# Side-chain replacements in a minibinder against a Mucorales HMG box protein

The target is an HMG box domain-containing protein from Mucorales.

Target sequence: MTNTAITNTTDTAKNNDEIQRPMNSFMVFRSEKRDEIASRCPGASYCDISKVIAKWWKELPEEEKEPYRERARIAKIEHANMYK

Starting minibinder: MSEIDKVINEIYRASNGYADKYPEELSKLLDVIEMIDKGADKREAVKLLNIRKKEFEKAASEEKDEEIKANLIRTVELIKELISLLEEEIANQ

Backbone model:
């Protein structure tokens, strides 16, 4: 039981609450904005929400993308730590 | 880490090569992957992945930047592999 699941510390056979993925900056932005868009457009389909998120990302000035790049950097580090 | 998790992680990594140009296509693919991660119906996920695959195939066929095109093509191949793994799980059900 133990060893097949864990090379690294962790009997963290992950609790299913949180799957860590190597997110990039757009993915961080998308994750944050999804709830906002759903609330503004009740009943919107996933495709409609995706169009709005994509448009907002393309329109975002480069300097406003920097916080998302930093959060993506952190998310990738966390993913790598789980993988070692 | 499961083979499905490894393929999904590769899909995330390949997206770095096209996310700025194809964010809508990426966002729709991520919606299906999140369904898979939450344990949704695998048969429904496979149906949706086939649709996303065709959308990425179309984007790759129209893309002229060789590096972006290569990442779109790799994403198509990864989606195919993900579908195959899910179908194997369905069959072992």
């Amino acid at each position: 039981m133990t060893n097949t699941a864990i090379t690294n510390t962790t009997d963290t056979a992950k609790n299913n609450d949180e799957i860590q993925r190597p997110m990039n900056s757009f993915m961080v932005f998308r994750s944050e904005k999804r709830d906002e868009i759903a609330s503004r457009c009740p009943g919107a389909s996933y495709c409609d929400i995706s169009k709005v998120i994509a448009k907002w990302w393309k329109e975002l000035p480069e300097e406003e993308k920097e916080p998302y790049r930093e959060r993506a950097r952190i998310a990738k580090i966390e993913h790598a730590n789980m993988y070692k | 880490m499961s083979e499905i998790d490894k393929v999904i992680n590769e899909i995330y990594r390949a997206s770095n090569g096209y996310a700025d140009k194809y964010p809508e296509e990426l966002s729709k693919l991520l919606d299906v992957i999140e369904m898979i991660d939450k344990g949704a119906d695998k048969r429904e996920a496979v149906k949706l992945l086939n649709i996303r695959k065709k959308e990425f195939e179309k984007a790759a066929s129209e893309e002229k930047d060789e590096e972006i095109k290569a990442n779109l093509i790799r994403t198509v191949e990864l989606i195919k592999e993900l579908i195959s793994l899910l179908e194997e799980e369905i069959a072992n059900q």

None of these binders has been made or assayed; all structures and binding effects are computed predictions.

## Glu24Lys, Lys28Leu and Leu30Ile

With Glu24Lys, Lys28Leu and Leu30Ile in the binder's second helix, predicted engagement with the target fades. Glu24 lies against target Ser50 and Lys51, whereas Lys24 only grazes this area and may be repelled by Lys51. Leu28 trades target Cys47 and Ser50 for Lys51, while Ile30 keeps target Met27 and Arg30. The individual effects cannot be separated, and the starting design is retained.

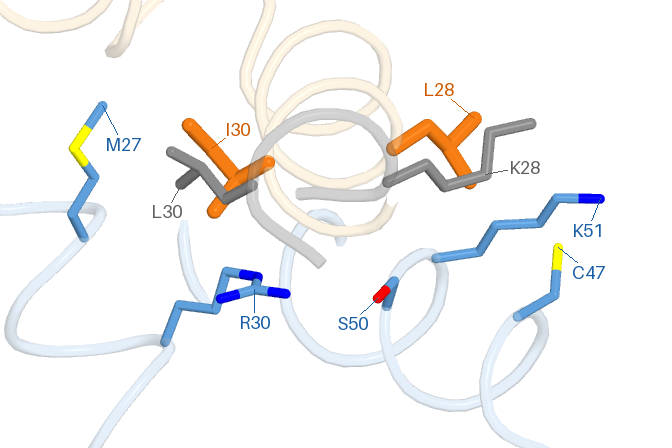
Leu30Ile and Lys28Leu near target Met27, Arg30, Cys47, Ser50 and Lys51, with old side chains gray, new ones orange and target residues blue. Each close-up shows one of several predicted models, with close polar atoms joined by dashes; only those that persist from model to model count as bonds in the text.

## Asn16Pro, Lys28Ala and Glu34Arg

Predicted affinity for the Asn16Pro, Lys28Ala and Glu34Arg mutant is severely compromised. No reliable binding arrangement emerges. Proline could distort the first helix where Asn16 hydrogen-bonds to target Asn24, and alanine shortens the side chain at 28. Arg34 puts a positive charge where glutamate pairs with target Arg30 and Arg34. Any of these may contribute.

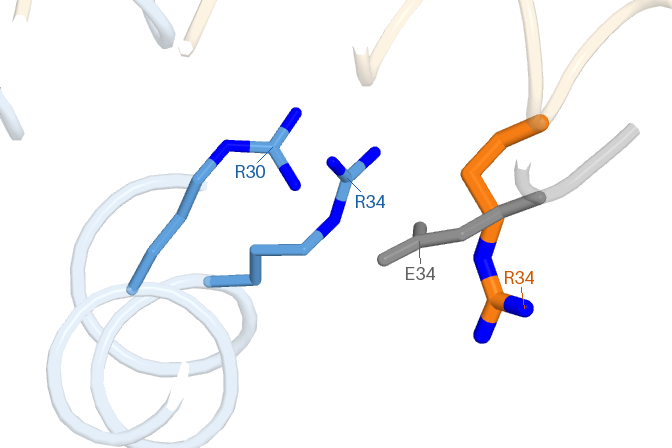
Glu34Arg beside target Arg30 and Arg34.

## Ser15Gln

Ser15Gln is thought to leave the binder far less able to bind. Glutamine preserves serine's hydrogen bond to target Asn24, but binder Tyr12 loses target Met23 and binder Leu26 loses target Met27. This first-helix site probably has little room, so a longer side chain disturbs nearby packing.

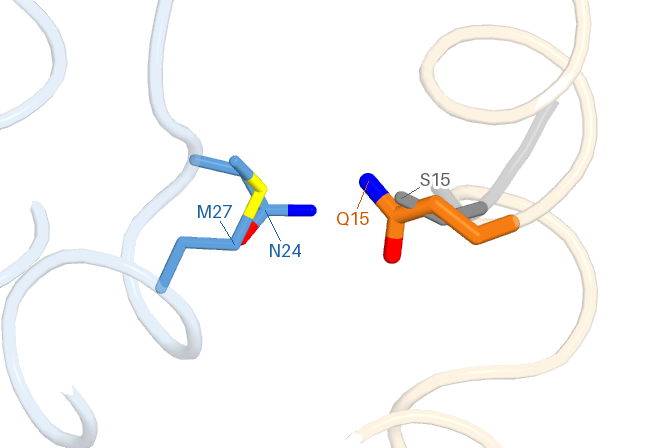
Ser15Gln beside target Asn24 and Met27.

## Asp5Glu, Ser15Phe and Lys28Leu

Engagement likely fades sharply with Asp5Glu, Ser15Phe and Lys28Leu. Glu5 keeps the salt bridge to target Arg21 but not the backbone hydrogen bond. Phe15 gives up target Asn24 for Met27, and Leu28 again shifts to target Lys51. Binder Tyr12 once more loses target Met23, consistent with crowding at 15, although that replacement is not isolated here.

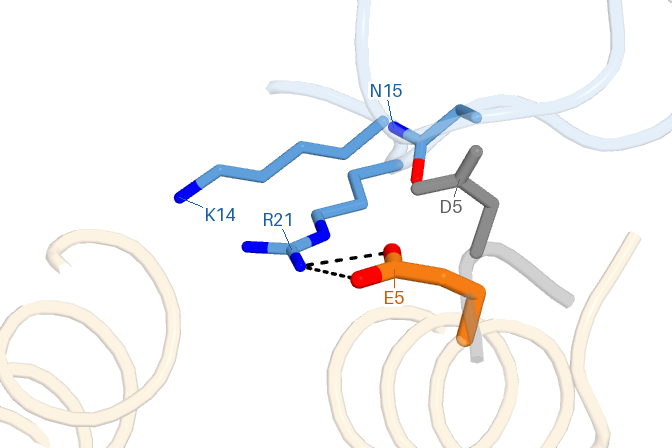
Asp5Glu with target Lys14, Asn15 and Arg21.

## Glu24Tyr

Predicted affinity for Glu24Tyr is essentially unaltered. Tyrosine maintains contact with target Ser50 and Lys51 and adds a hydrogen bond to target Asp48, while binder Asp31 loses target Tyr46. The site appears to accept a large neutral side chain without benefit, so Glu24 stays.

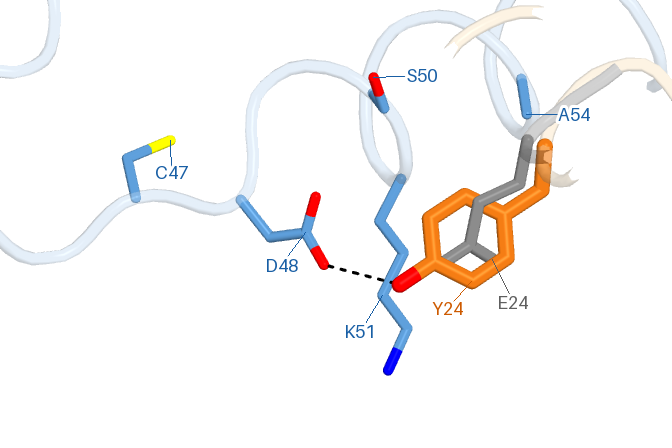
Glu24Tyr near target Asp48, Ser50 and Lys51.

## Asn9Asp and Asp31Asn

Asn9Asp with Asp31Asn is thought to leave the binder better able to bind. In the first helix, Asp9 turns a hydrogen bond with target Arg21 into a salt bridge and keeps target Pro22 and His79. In the second, Asn31 exchanges a salt bridge to target Arg30 and contact with Tyr46 for hydrogen bonds to Arg30 and Ser50. Either change could supply the gain, and both enter the best design so far.

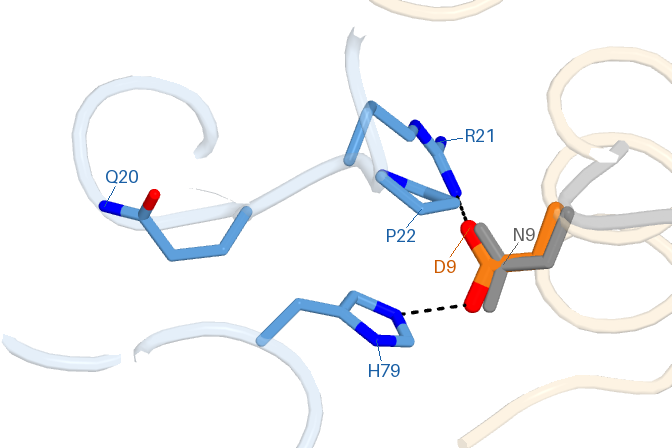
Asn9Asp near target Arg21, Pro22 and His79.

## Asp5Trp and Ser15Leu

With Asp5Trp and Ser15Leu, engagement likely falls steeply. The complex cannot be modelled with confidence. Tryptophan cannot reproduce the aspartate's salt bridge to target Arg21, and leucine adds bulk while lacking serine's hydroxyl for target Asn24. Both are plausible causes.

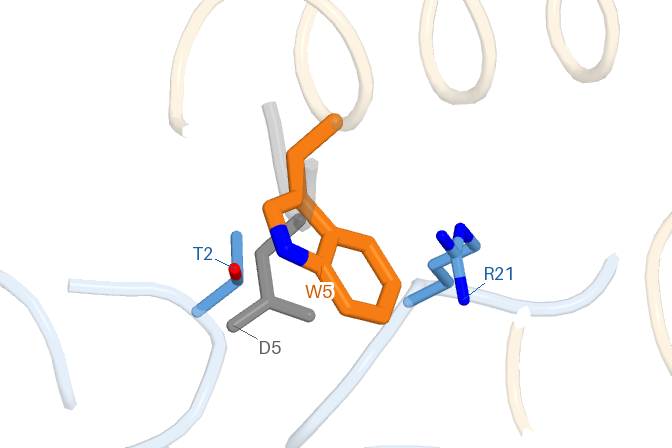
Asp5Trp with target Thr2 and Arg21.

## Asn16Asp

Predicted affinity for Asn16Asp is improved. Aspartate keeps the hydrogen bond to target Asn24 and adds a salt bridge to target Lys76. The gain probably comes from supplying a complementary charge with almost no change in shape. Asp16 joins the best design so far.

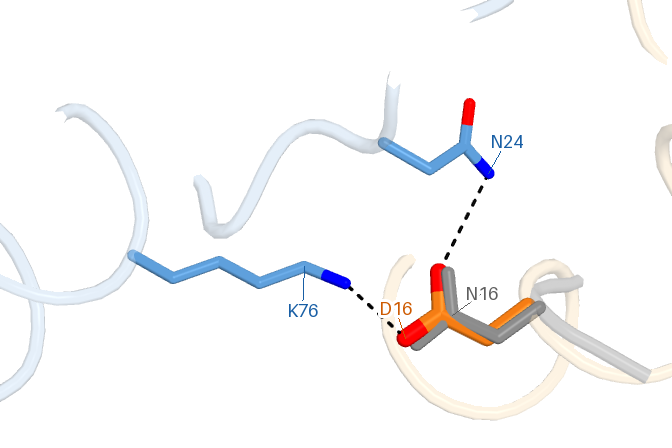
Asn16Asp beside target Asn24 and Lys76.

## Ser15His, Asp16Ser and Leu30Ile

Ser15His, Asp16Ser and Leu30Ile are expected to leave the binder much less able to bind. His15 still hydrogen-bonds to target Asn24 but brings a ring against Asn24 and Met27. Ser16 loses target Lys76 and only brushes Asn24, while Ile30 retains leucine's partners. Crowding and the missing charge may both matter.

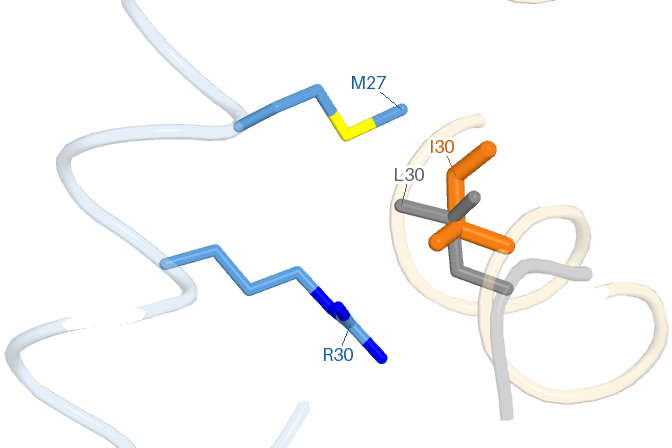
Leu30Ile beside target Met27 and Arg30.

## Ile8Glu, Lys28His and Leu30Gln

Engagement likely weakens with Ile8Glu, Lys28His and Leu30Gln. Glu8 adds a salt bridge to target Arg21, which isoleucine simply rests against. His28 keeps target Ser50 but loses Cys47, and Gln30 sets a polar amide against target Met27 and Arg30. Lost hydrophobic character at 8 or 30 may outweigh the new charge pair.

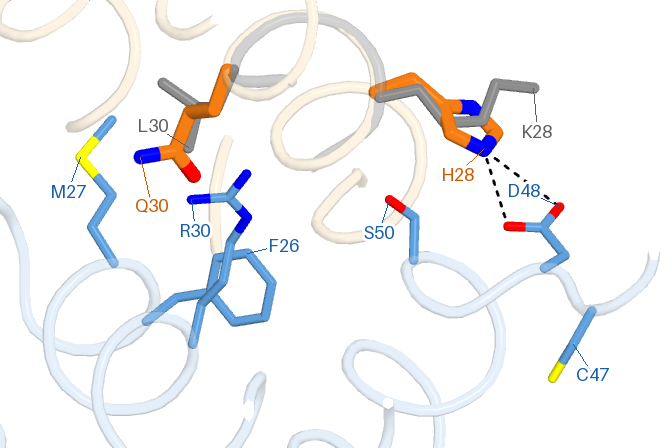
Leu30Gln and Lys28His near target Met27, Arg30, Cys47 and Ser50.

## Ser15Arg

Predicted affinity for Ser15Arg is heavily compromised. No dependable placement on the target is found. As with glutamine, enlarging this side chain alone is very costly, supporting the inference that the space beside target Asn24 suits a small residue.

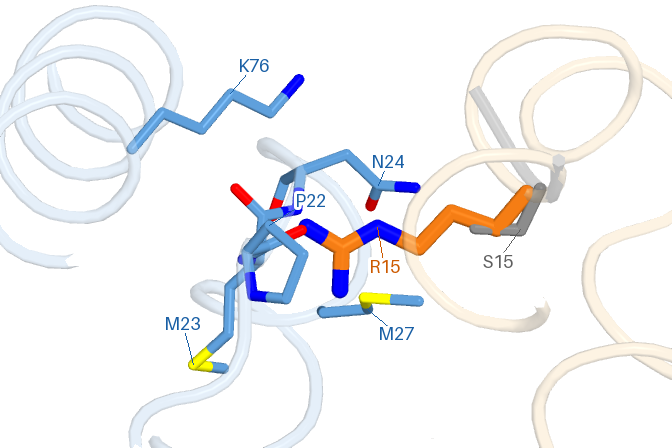
Ser15Arg, overlaid on the earlier design's pose, near target Met23, Asn24, Met27 and Lys76.

## Pro23Val

Pro23Val is thought to reduce the binder's ability to bind. Valine meets the same target residues as proline: Phe26, Ala54 and Lys58. Elsewhere, binder Asp16 loses its hydrogen bond to target Asn24 and binder Asn31 gains target Tyr46. These contacts do not clearly explain the decline; proline's rigidity may help position the start of the second helix.

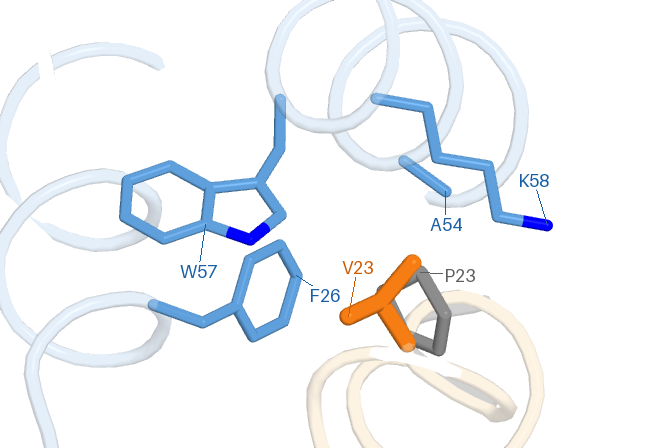
Pro23Val near target Phe26, Ala54, Trp57 and Lys58.

## Ser27Trp

Engagement likely drops sharply with Ser27Trp. The mutant has no credible bound model. Ser27 nestles against target Phe26 and Ser50 and hydrogen-bonds to Arg30 and Ser50. An indole ring is probably too large for this close approach of the second helix.

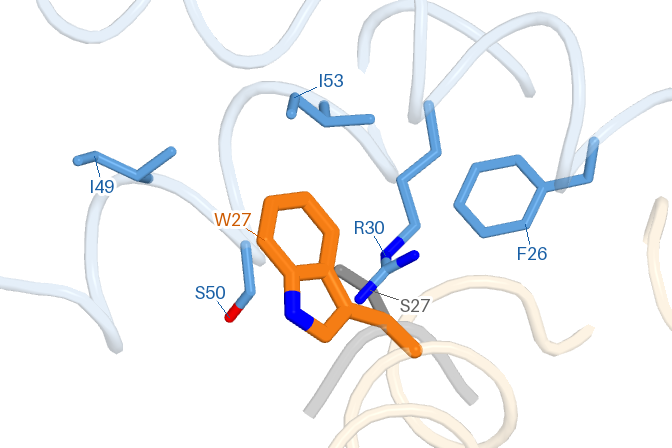
Ser27Trp among target Phe26, Arg30, Ile49, Ser50 and Ile53.

## Glu24Asp

Predicted affinity for Glu24Asp is greatly compromised. In the best design so far, Glu24 lies against target Lys51 and forms a salt bridge with it. The shorter aspartate hardly reaches the target, and binder Ser27 loses its packing against target Ser50. Since neutral tyrosine is tolerated, reach appears more important than negative charge.

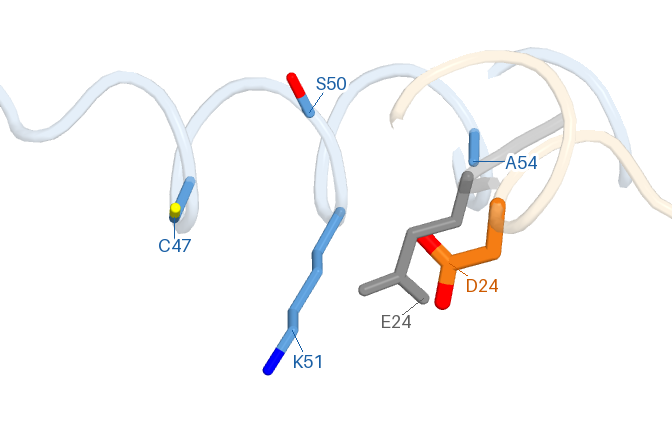
Glu24Asp near target Ser50, Lys51 and Ala54.

## Asp9Arg, Ser15Asp and Asp20Glu

Asp9Arg, Ser15Asp and Asp20Glu are thought to leave the binder less able to bind. Arg9 forfeits the salt bridge to target Arg21 and the hydrogen bond to His79, and Asp15 no longer hydrogen-bonds to target Asn24. Glu20 keeps target Trp57 and gains salt bridges to Lys65 and Arg69. These apparently cannot offset the losses, which extend to binder Met1, Asp5 and Tyr12.

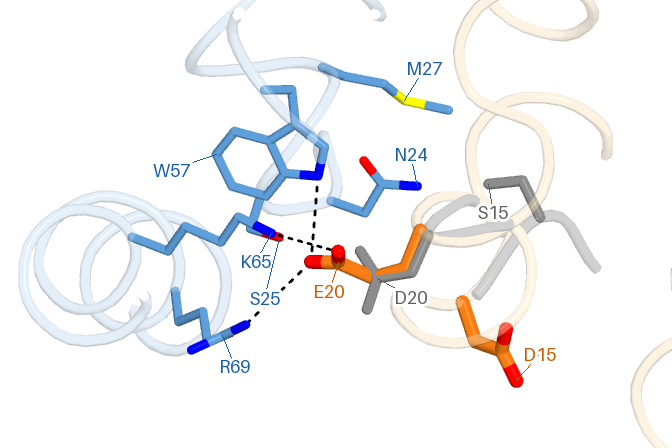
Asp20Glu and Ser15Asp near target Asn24, Trp57, Lys65 and Arg69.

## Arg13Glu and Asn31Asp

Engagement likely fades with Arg13Glu and Asn31Asp. Glu13 keeps arginine's contact with target Pro22, and Asp31 forms salt bridges to target Arg30 and Arg34 while still hydrogen-bonding to Ser50. The contacts do not account for the decline, but added charge pairs evidently do not guarantee a better prediction.

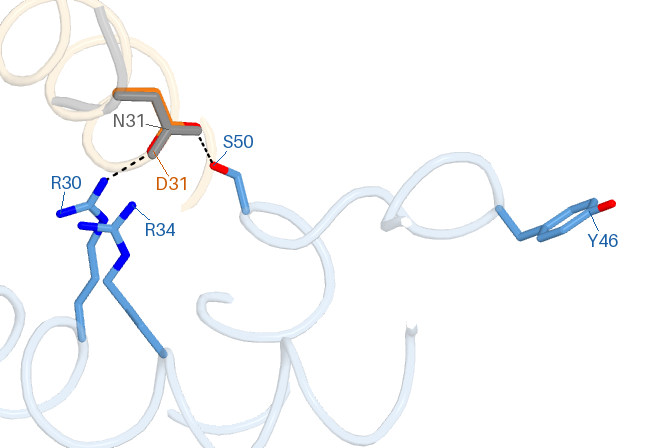
Asn31Asp near target Arg30, Arg34, Tyr46 and Ser50.

## Arg13Gly, Lys21Arg and Asn31Gln

Predicted affinity for Arg13Gly, Lys21Arg and Asn31Gln is compromised. Gly13 loses target Pro22 and may loosen the first helix. Arg21, like the lysine it replaces, only skims target Lys58. Gln31 rests against target Tyr46 instead of hydrogen-bonding to Arg30 and Ser50. Positions 13 and 31 are the likelier contributors.

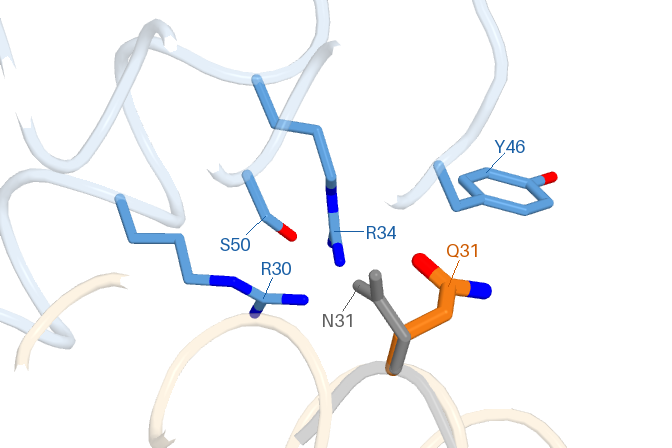
Asn31Gln near target Arg30, Arg34, Tyr46 and Ser50.

## Tyr12Lys and Ser27Asn

Tyr12Lys with Ser27Asn is expected to leave the binder far less able to bind. No trustworthy complex is obtained. Lysine removes the aromatic ring spanning target Arg21, Pro22, Met23 and Met27, while asparagine enlarges the side chain fitted against target Phe26 and Ser50. Either could disrupt the interface.

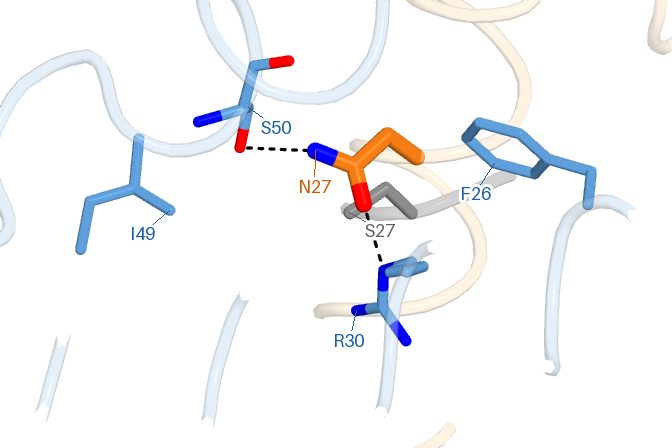
Ser27Asn near target Phe26, Arg30, Ile49 and Ser50.

## Met1Gln, Asp5Glu and Lys28Arg

Engagement likely intensifies with Met1Gln, Asp5Glu and Lys28Arg. Gln1 keeps methionine's contact with target Tyr83, whereas Glu5 gives up target Ile19 and Arg21. Arg28 replaces lysine's contacts with target Cys47 and Ser50 by a salt bridge to Asp48 and a backbone hydrogen bond with Ser50. Binder Asp37 gains target Ile19, and binder Asp16 loses its hydrogen bond to target Asn24. Arginine's new pairing is a plausible, though unisolated, source of the gain. All three replacements are kept.

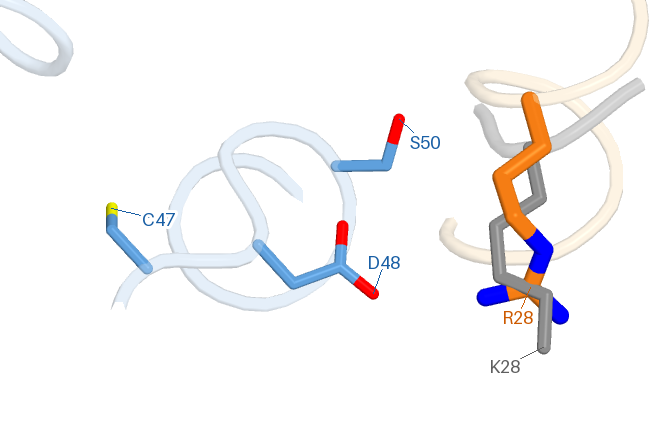
Lys28Arg near target Cys47, Asp48 and Ser50.

## Overall best design

The best design carries Met1Gln, Asp5Glu, Asn9Asp, Asn16Asp, Lys28Arg and Asp31Asn. It is predicted to bind far better than the starting design, with a confidently modelled interface.

Final sequence: QSEIEKVIDEIYRASDGYADKYPEELSRLLNVIEMIDKGADKREAVKLLNIRKKEFEKAASEEKDEEIKANLIRTVELIKELISLLEEEIANQ

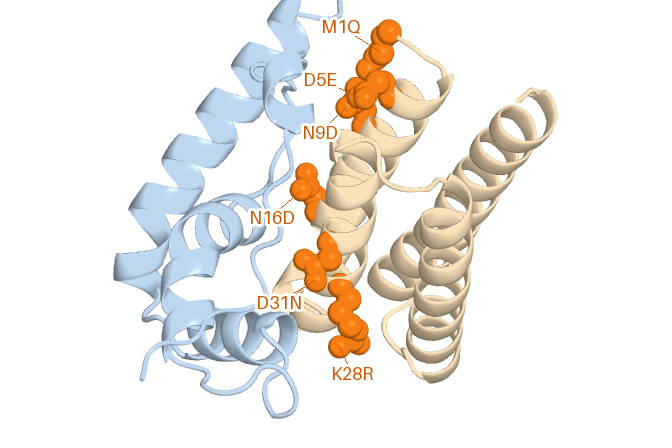
The whole final complex, with the target pale blue, the binder pale orange and side chains that differ from the start as orange spheres.

## What the predictions favor

The predictions favor retaining the binder's nonpolar contacts: Tyr12 across target Arg21, Pro22, Met23 and Met27, and Pro23, Leu26 and Leu30 around target Phe26 and Met27. Of these, only Pro23 is replaced in isolation. Binder positions 15 and 27 favor serine, which is small and hydrogen-bonds to target Asn24 at 15 and to target Arg30 and Ser50 at 27. Position 24 favors glutamate or tyrosine, long enough to reach target Lys51.

Charge is favored at particular sites, most clearly Asp16 opposite target Lys76. Asp9 by target His79, Arg28 by target Asp48 and Asn31 by target Arg30 and Ser50 are supported only in combinations. Binder Glu34 and Asp37 maintain salt bridges to the target's arginines.

The predictions argue against larger side chains at binder positions 15 and 27, aspartate at 24 and valine at 23. They also caution against accepting a new salt bridge at the expense of existing packing or hydrogen bonds.